A leucine, set between a lysine and a pair of glycines, stands out in a loop near the N-terminus of the Arm DNA-binding domain-containing protein from Bordetella hinzii. This protein was the target for an antibody Fv, whose residues are labelled VH or VL and numbered sequentially along each chain. All structures and binding effects described here were computed, and none was measured at the bench.

Target sequence: MPIQVVPLTDARCRRAAFKLGGKNKLPDGGGLYLELKPNGSKTWRMRYVRPSTGKESTLTFGNYPAVSLAAAREKRAEAERKIAAGQDPDLKAAAPPPPPPPATTACRRTPSR

Starting Fv: VH: QVQLKESGPGLVAPSQSLSITCTVSGFSLTDYGVNWVRQPPGKGLEWLGMIDDEGDTGYNSALKSRLSISKDNSKSQVFLKMNSLHTDDTARYYCARSTKVGLNYWGQGTTLTVSS VL: DIQMTQSPASLSASVGETVTITCRASGNIDNYVAWYQQKQGKSPQLLVYYASNLADGVPSRFSGSGSGTQYSLKINSLQPEDFGSYYCQHGYNLPVTFGGGTKLEIK

Predicted complex (target, then binder):
Amino acid sequence: MPIQVVPLTDARCRRAAFKLGGKNKLPDGGGLYLELKPNGSKTWRMRYVRPSTGKESTLTFGNYPAVSLAAAREKRAEAERKIAAGQDPDLKAAAPPPPPPPATTACRRTPSR
Amino acid sequence: QVQLKESGPGLVAPSQSLSITCTVSGFSLTDYGVNWVRQPPGKGLEWLGMIDDEGDTGYNSALKSRLSISKDNSKSQVFLKMNSLHTDDTARYYCARSTKVGLNYWGQGTTLTVSS
Amino acid sequence: DIQMTQSPASLSASVGETVTITCRASGNIDNYVAWYQQKQGKSPQLLVYYASNLADGVPSRFSGSGSGTQYSLKINSLQPEDFGSYYCQHGYNLPVTFGGGTKLEIK
Repeated sequence: MPIQVVPLTDARCRRAAFKLGGKNKLPDGGGLYLELKPNGSKTWRMRYVRPSTGKESTLTFGNYPAVSLAAAREKRAEAERKIAAGQDPDLKAAAPPPPPPPATTACRRTPSR
Repeated sequence: QVQLKESGPGLVAPSQSLSITCTVSGFSLTDYGVNWVRQPPGKGLEWLGMIDDEGDTGYNSALKSRLSISKDNSKSQVFLKMNSLHTDDTARYYCARSTKVGLNYWGQGTTLTVSS
Repeated sequence: DIQMTQSPASLSASVGETVTITCRASGNIDNYVAWYQQKQGKSPQLLVYYASNLADGVPSRFSGSGSGTQYSLKINSLQPEDFGSYYCQHGYNLPVTFGGGTKLEIK
């Protein structure tokens, strides 16, 4: 059983600030966390494993408070559904490779079937 | 081994600009933040600012209008720029790696003298 | 901004004595305090982080304590190599600030 993360509250998100030498990634569960930066920005991030490579990667959902805690959780749930379907929720990495040329339509004018 | 080394001009005239380079080795600037700290002769430590692993910066409030910190991850270099120099800016300038445990690796420092 | 008031500014003690250096923060810093030693002519070195944790390789005669706004560094059984300056530093928020320093001289 993984250790259960205590979910964030809106009050915690609002009051949190970057701390040199402190905890600056505040987890909410399911790989979602609020990242506190030295310039005072607070950014929603989600750790996940890319379906195509098996390597750890991170999504960015936007900054608190423009992206609320509830909205960040909704974005996490959407990303989880894509991962469960074998899709990469990172749109930049989700583009399929170009299909190979069909063998029956090669430029040598082989007959198509 | 983790190392940081500062290099700078040594002597600069008042009103001119300073540029000091911190060259790091043994770690990636995409994994750790770097802080700048100075120490005037015979005096204490003064934090100048930092740049984190993602490139976000923070600055000493009294010096913010004159400071700029940037980095080049591919060259393993962090840059401190300070404009409008005064003789009071004469100090030893350090770069130091920040982690959750504080500033755990420091360069040897480079001396800046601001004099006519 | 949070300021760190460090005392005393200077201190003389004999080998074998115990000394204590203190820092007061102008606001609560929740143990986000580090202590540094700087020997003459050298770069600072981290001694203590998060108020009470010893950095790697630091002798057990050093200890940190405190909470809220009041923090201390204690050196038991002072050794000749402990001569130098000591600084506290908060990392609670930006900007980071250092205490004014304590110069420790061995009698």

The starting Fv, the initial parent, could not be placed reliably on the target, so its residues had no assignable contacts. The first design changed VL glycine 91 to leucine in CDR-L3. Predicted affinity decreased. Placement remained uncertain, leaving no contacts to explain the loss.

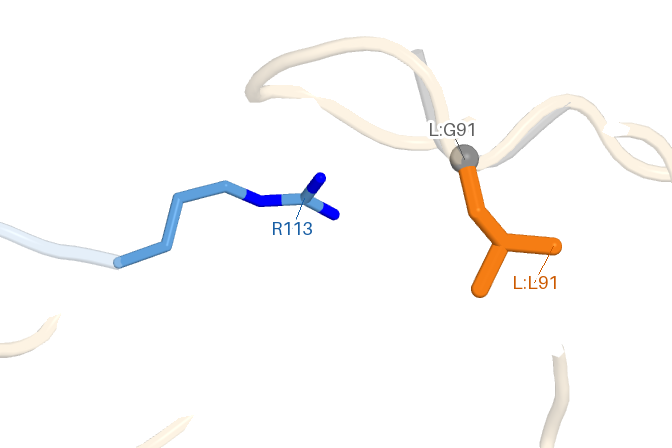
VL glycine 91 to leucine near target Arg113, with the parent overlaid on the new pose; close-ups show old side chains in gray, new ones in orange and target residues in blue. Each close-up shows one of several predicted models, with close polar atoms joined by dashes; the description keeps to bonds found in a majority of the models.

VH aspartate 56 to asparagine in CDR-H2 was combined with VL tyrosine 32 to arginine in CDR-L1. This design was expected to be a weaker binder. It too lacked a dependable pose, and the two mutations could not be judged separately.

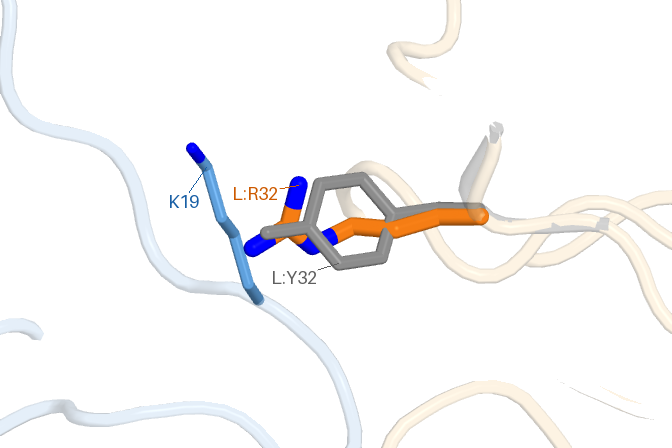
VL tyrosine 32 to arginine near target Lys19, with the parent overlaid on the new pose.

VH aspartate 56 to glutamate lengthened the side chain while keeping its charge. The mutation was predicted to be deleterious, and no trustworthy interface emerged to show why.

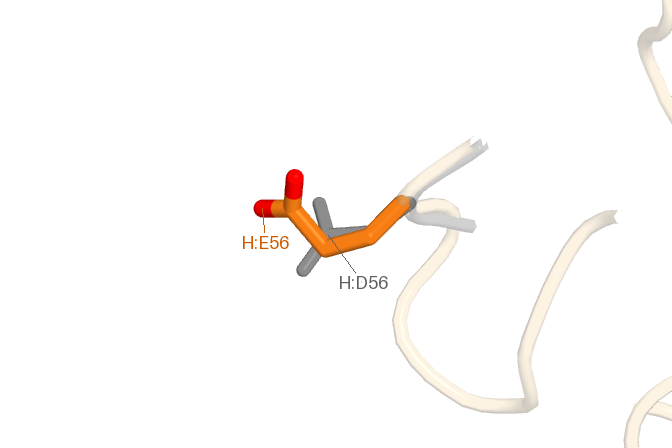
VH aspartate 56 to glutamate, with the parent overlaid on the new pose and no target residue close enough to draw.

Three CDR-H2 acids were replaced together: VH aspartate 52 to glycine, glutamate 54 to isoleucine and aspartate 56 to asparagine. Predicted affinity fell. The loop lost much of its negative charge, but with the pose unresolved, that could not be tied to the result.

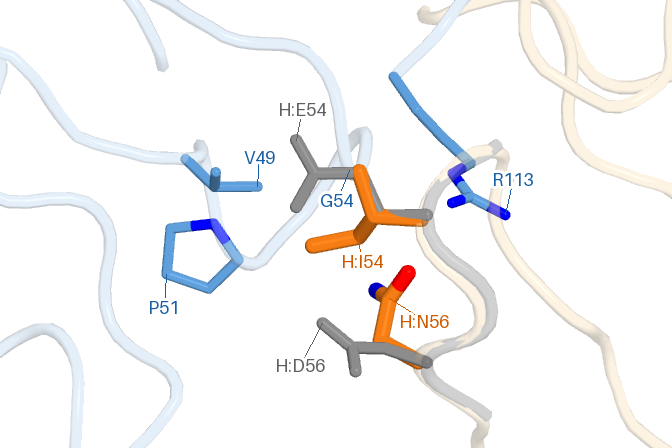
VH aspartate 56 to asparagine and glutamate 54 to isoleucine with target Val49, Pro51, Gly54 and Arg113, the parent overlaid on the new pose.

VH aspartate 56 to glutamate was then joined by VH serine 98 to arginine and glycine 102 to alanine, both in CDR-H3. The combination was predicted to be neutral. The CDR-H3 pair may have offset the glutamate's cost, but the Fv still had no settled position and the parent was kept.

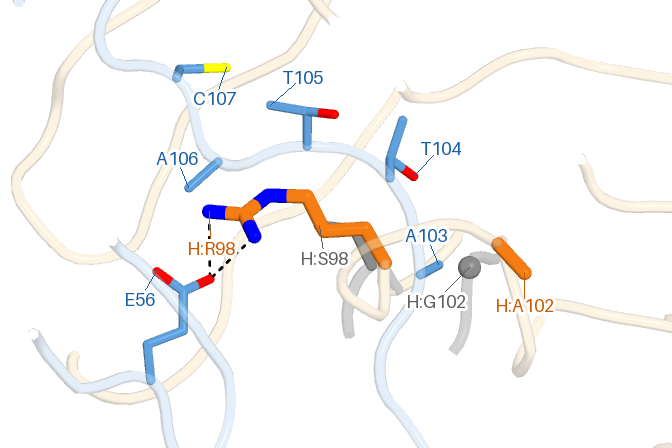
VH serine 98 to arginine and glycine 102 to alanine with target Glu56 and Ala103 to Cys107, the parent overlaid on the new pose.

In CDR-L3, VL asparagine 93 to threonine exchanged an amide for a branched hydroxyl side chain. A weaker binder was expected, for reasons the uncertain pose did not reveal.

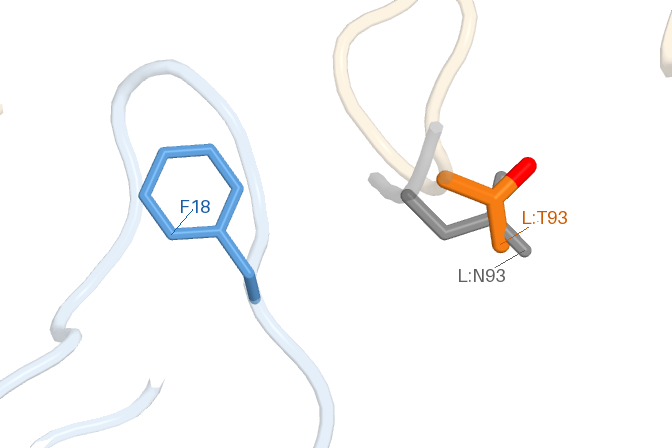
VL asparagine 93 to threonine near target Phe18.

Next door, VL tyrosine 92 to leucine removed an aromatic ring. Predicted affinity decreased, again without an interpretable interface.

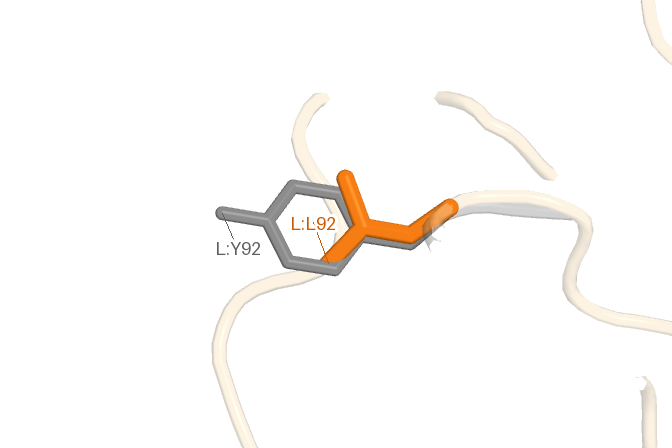
VL tyrosine 92 to leucine, with the parent overlaid on the new pose and no target residue within drawing range.

Another design combined VH aspartate 56 to asparagine, VH serine 98 to threonine and VL tyrosine 32 to arginine, all at positions without defined contacts. It was expected to be a stronger binder and became the parent. A credible pose now appeared. VH Asn56 hydrogen-bonded to target Glu35 and lay against Lys37 and Pro38, VH Thr98 met target Leu20, and VL Arg32 rested on target Lys19. The other two mutations had been unfavorable as a pair, so threonine made the difference in this background. Its extra methyl group probably offered Leu20 a nonpolar surface that serine lacked.

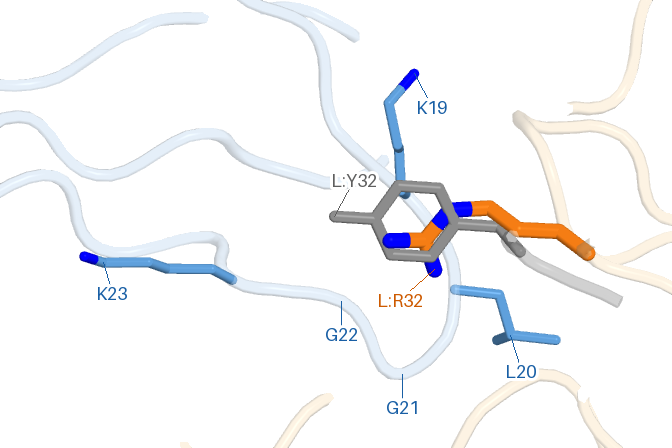
VL tyrosine 32 to arginine beside target Lys19, Leu20, Gly21, Gly22 and Lys23.

VH threonine 57 to alanine trimmed a CDR-H2 residue that only grazed target Pro38 and Asn39. This was predicted to be beneficial and was carried forward. Alanine made the same marginal contacts, but VH Val101 gained a main-chain hydrogen bond with the backbone of target Leu20, while VL Arg32 came close to the like charge of Lys19. The benefit was probably indirect, arising from a small adjustment in how the Fv sat.

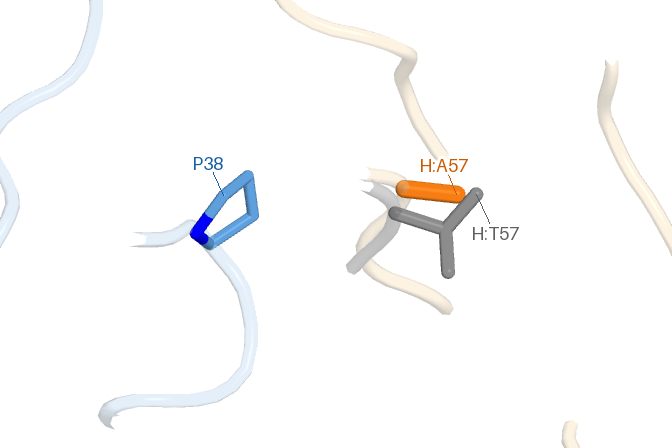
VH threonine 57 to alanine near target Pro38.

VH asparagine 56 to threonine replaced the residue that hydrogen-bonded to target Glu35 and contacted Lys37 and Pro38. Predicted affinity increased, making this the new parent. Threonine gave up the hydrogen bond but lay along Lys37, Pro38 and Asn39. VH Asp52 and Glu54 formed salt bridges with Lys37, and Asp52 was no longer near the repelling charge of Glu35, although VH Asp53 and Glu54 lost their contacts with target Lys25. A compact, uncharged side chain may have fitted this turn better and let the nearby acids rearrange.

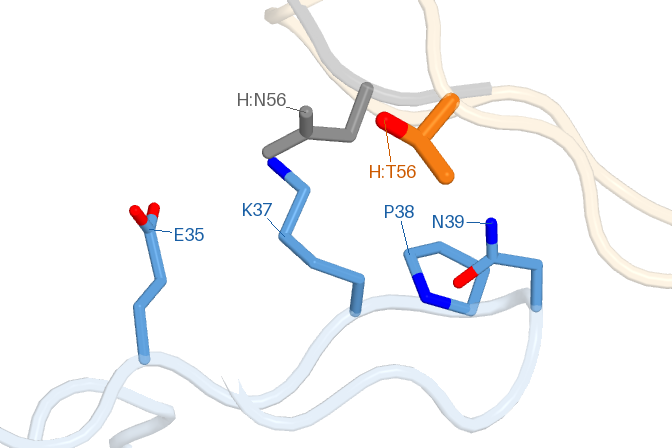
VH asparagine 56 to threonine with target Glu35, Lys37, Pro38 and Asn39.

VH glycine 58 to arginine put a long, charged side chain where the parent just brushed target Pro38. The design was expected to be a far weaker binder. It no longer docked reliably, perhaps because arginine crowded the Pro38 turn or because the loop needed glycine's flexibility.

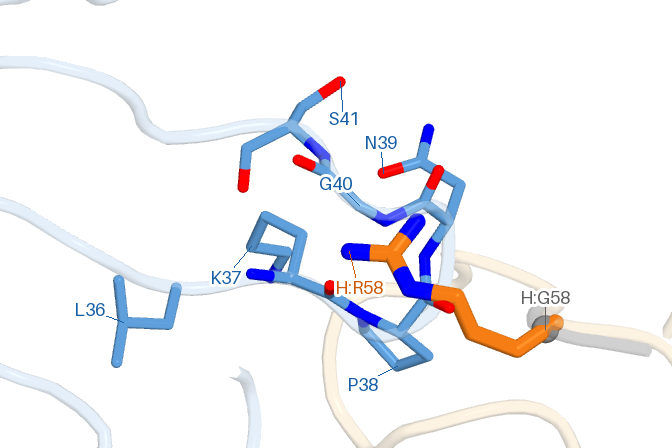
VH glycine 58 to arginine, overlaid on the parent's pose, with target Leu36 through Ser41.

VH asparagine 35 to methionine in CDR-H1 was paired with VH lysine 100 to histidine in CDR-H3. The original residues lightly touched target Leu20 and Gly21, respectively. Predicted affinity dropped sharply. The defined pose was lost, possibly because the space around the Leu20 loop was reshaped, though neither mutation could be singled out.

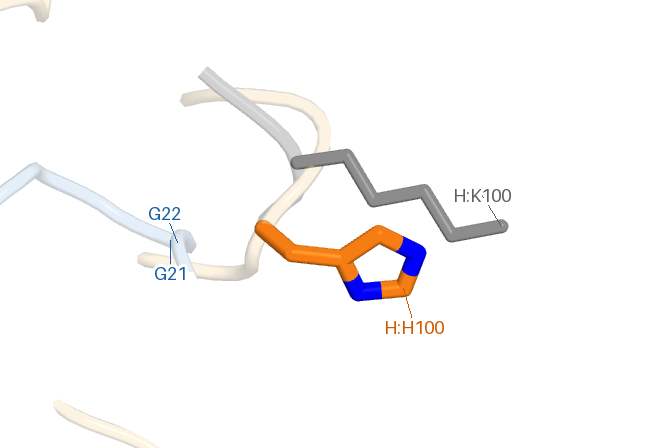
VH lysine 100 to histidine, overlaid on the parent's pose, with target Gly21 and Gly22.

The next design carried VH glutamate 54 to aspartate, VH threonine 99 to asparagine and VL arginine 32 to tyrosine. In the parent, Glu54 paired with target Lys37 near the like-charged Glu35, Thr99 skimmed target Gly21, and Arg32 lay against target Lys19. Predicted affinity was essentially unchanged, and the parent was retained. VH Asp54 kept the salt bridge, VH Asn99 had no consistent contact, and VL Tyr32 covered Lys19 and Gly22, with VL Tyr92 also reaching Lys19. Removing like-charge pairings brought no net gain, suggesting that they cost little or that another change cancelled the benefit.

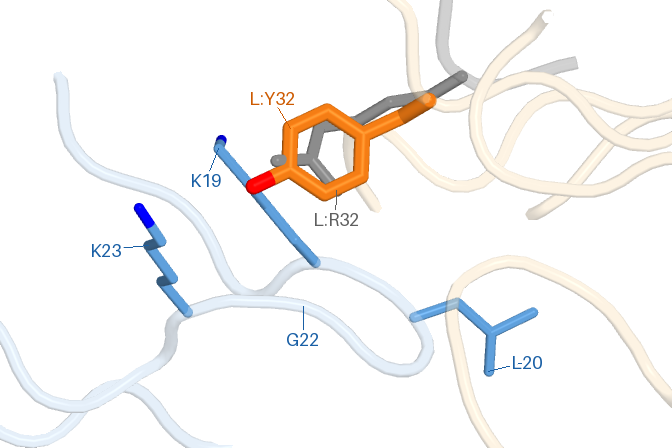
VL arginine 32 to tyrosine with target Lys19, Leu20, Gly22 and Lys23.

VL asparagine 93 to leucine and leucine 94 to methionine were introduced together. Asn93 had been at the fringe of target Phe18, while Leu94 sat against Phe18 and Pro38. The pair was predicted to be beneficial and was adopted. VL Leu93 lightly touched Ala17 and Phe18, and VL Met94 reached Leu20 as well as Phe18 and Pro38. Flexible methionine plausibly filled this hydrophobic patch more completely, although its effect was not isolated. Elsewhere, salt bridges from VH Asp52 and Glu54 to Lys37 gave way to bridges from Asp53 and Glu54 to Lys25. VH Asp52 again approached Glu35, and VL Tyr92 lost a backbone hydrogen bond to Lys19.

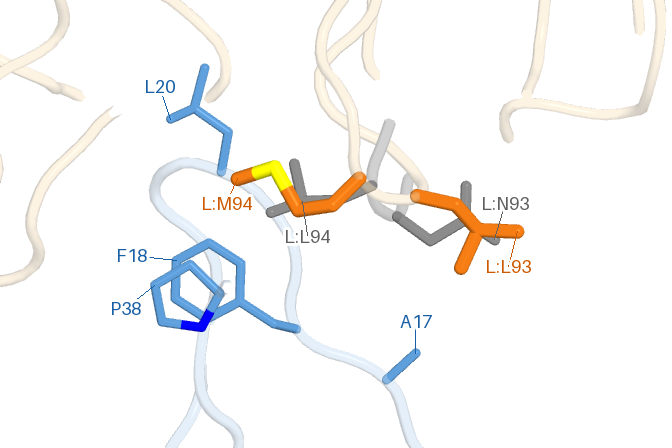
VL leucine 94 to methionine and asparagine 93 to leucine with target Ala17, Phe18, Leu20 and Pro38.

VH asparagine 35 to aspartate and VL glycine 91 to serine both bordered target Leu20, which Asn35 grazed and Gly91 held through a hydrogen bond between the backbones. A much weaker binder was expected. VH Asp35 pressed against Leu20, whereas VL Ser91 lost the hydrogen bond and made only faint contact with Lys19 and Leu20. The Lys25 salt bridges also disappeared, though VL Tyr92 regained its bond to Lys19. Either a charge beside the leucine or a side chain disrupting the close backbone approach could have been responsible.

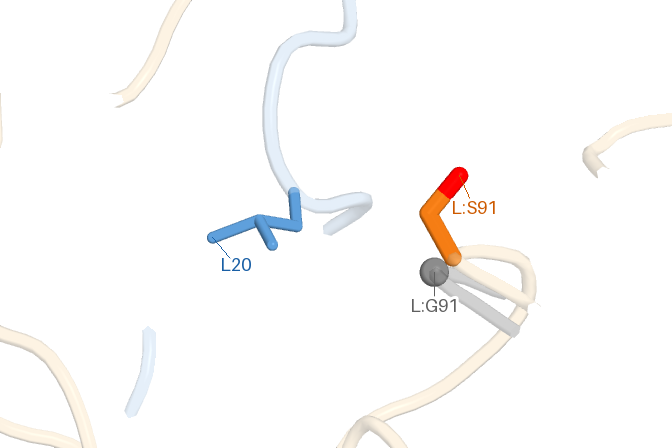
VL glycine 91 to serine beside target Leu20.

VL tyrosine 92 to phenylalanine removed the hydroxyl from a residue lying against target Lys19. The mutation was predicted to be neutral and was not kept. Phenylalanine preserved the contact, suggesting that the hydroxyl contributed little.

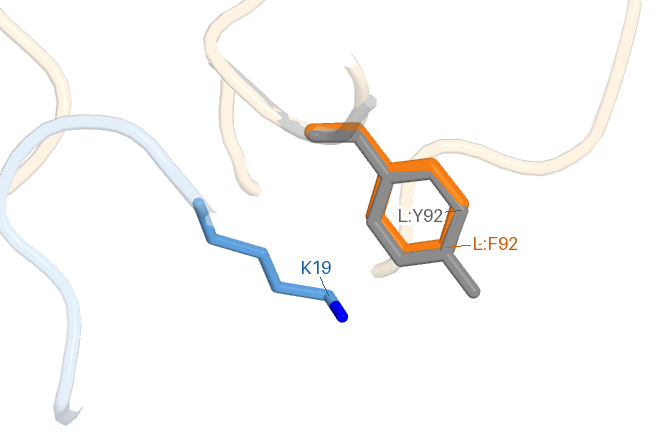
VL tyrosine 92 to phenylalanine beside target Lys19.

VH leucine 103 to proline altered a CDR-H3 residue in slight contact with target Leu20. Predicted affinity decreased. Proline touched Leu20 just as lightly, so contacts did not account for the loss, but its rigid ring may have strained the loop carrying VH Thr98 and Val101.

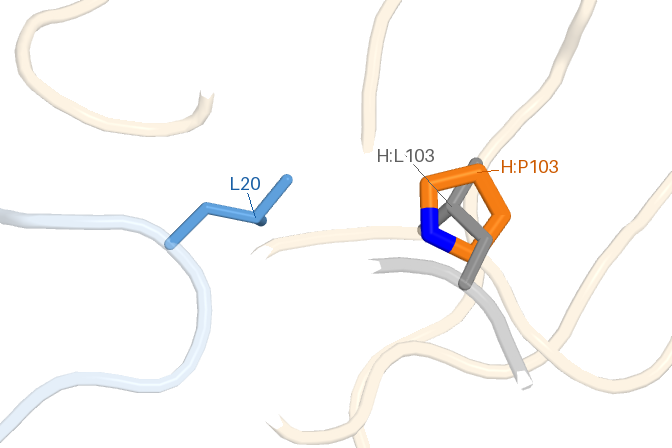
VH leucine 103 to proline near target Leu20.

VH aspartate 52 to glutamate, glutamate 54 to asparagine and valine 101 to methionine were made together. Asp52 contacted target Pro38, Glu54 formed a salt bridge with Lys25, both lay near Glu35, and Val101 hydrogen-bonded to the Leu20 backbone. The set was predicted to be strongly deleterious. No reliable pose remained, perhaps because the charged contacts and the Leu20 loop contacts were disturbed at once.

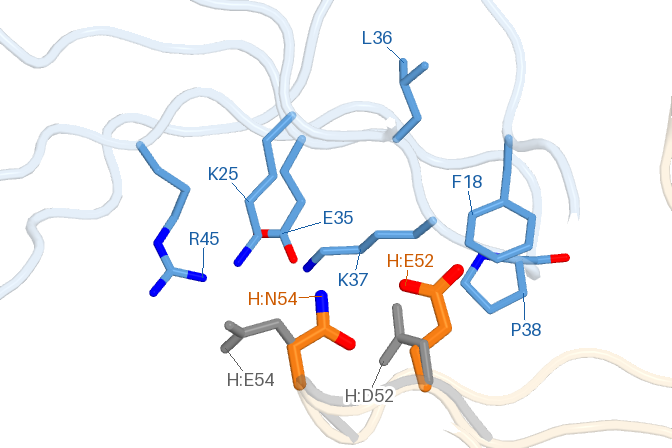
VH aspartate 52 to glutamate and glutamate 54 to asparagine, overlaid on the parent's pose, with target residues including Lys25, Glu35, Lys37 and Pro38.

The best design overall carried VH Thr56, Ala57 and Thr98 with VL Arg32, Leu93 and Met94. It was expected to be a far stronger binder than the starting Fv, and its interface was modelled with moderate confidence.

Best design: VH: QVQLKESGPGLVAPSQSLSITCTVSGFSLTDYGVNWVRQPPGKGLEWLGMIDDEGTAGYNSALKSRLSISKDNSKSQVFLKMNSLHTDDTARYYCARTTKVGLNYWGQGTTLTVSS VL: DIQMTQSPASLSASVGETVTITCRASGNIDNRVAWYQQKQGKSPQLLVYYASNLADGVPSRFSGSGSGTQYSLKINSLQPEDFGSYYCQHGYLMPVTFGGGTKLEIK

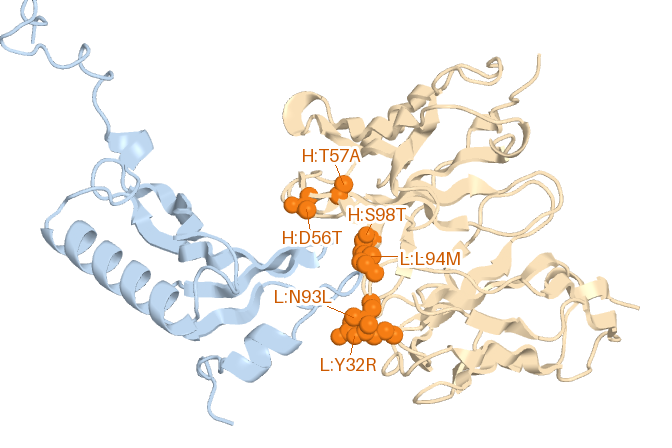
The final complex, with the target in pale blue, the Fv in pale orange and side chains that differ from the start as orange spheres.

Taken together, the predictions favored a binder built around target Leu20. Its backbone was hydrogen-bonded by the main chains of VH Val101 and VL Gly91, and nonpolar surfaces from VH Thr98 and VL Val96 lay against it. Flexible hydrophobic residues, VH Met50 and VL Met94, linked Leu20 to Phe18 and Pro38. Target Lys19 accepted either aromatic ring at VL 92, with no clear preference between arginine and tyrosine at VL 32. Along Lys37, Pro38 and Asn39, the predictions favored small, uncharged residues: threonine at VH 56, alanine at 57 and glycine at 58. The acids at VH 52 to 54 complemented Lys25 or Lys37, although their pairings shifted and nearby Glu35 opposed them.

The predictions argued against a bulky residue at VH 58, proline at VH 103 and a side chain at VL 91. Designs that replaced VH Asn35 or removed the charge at VH 54 also fared poorly, but these always included other mutations, so the case for preserving those two features was less certain.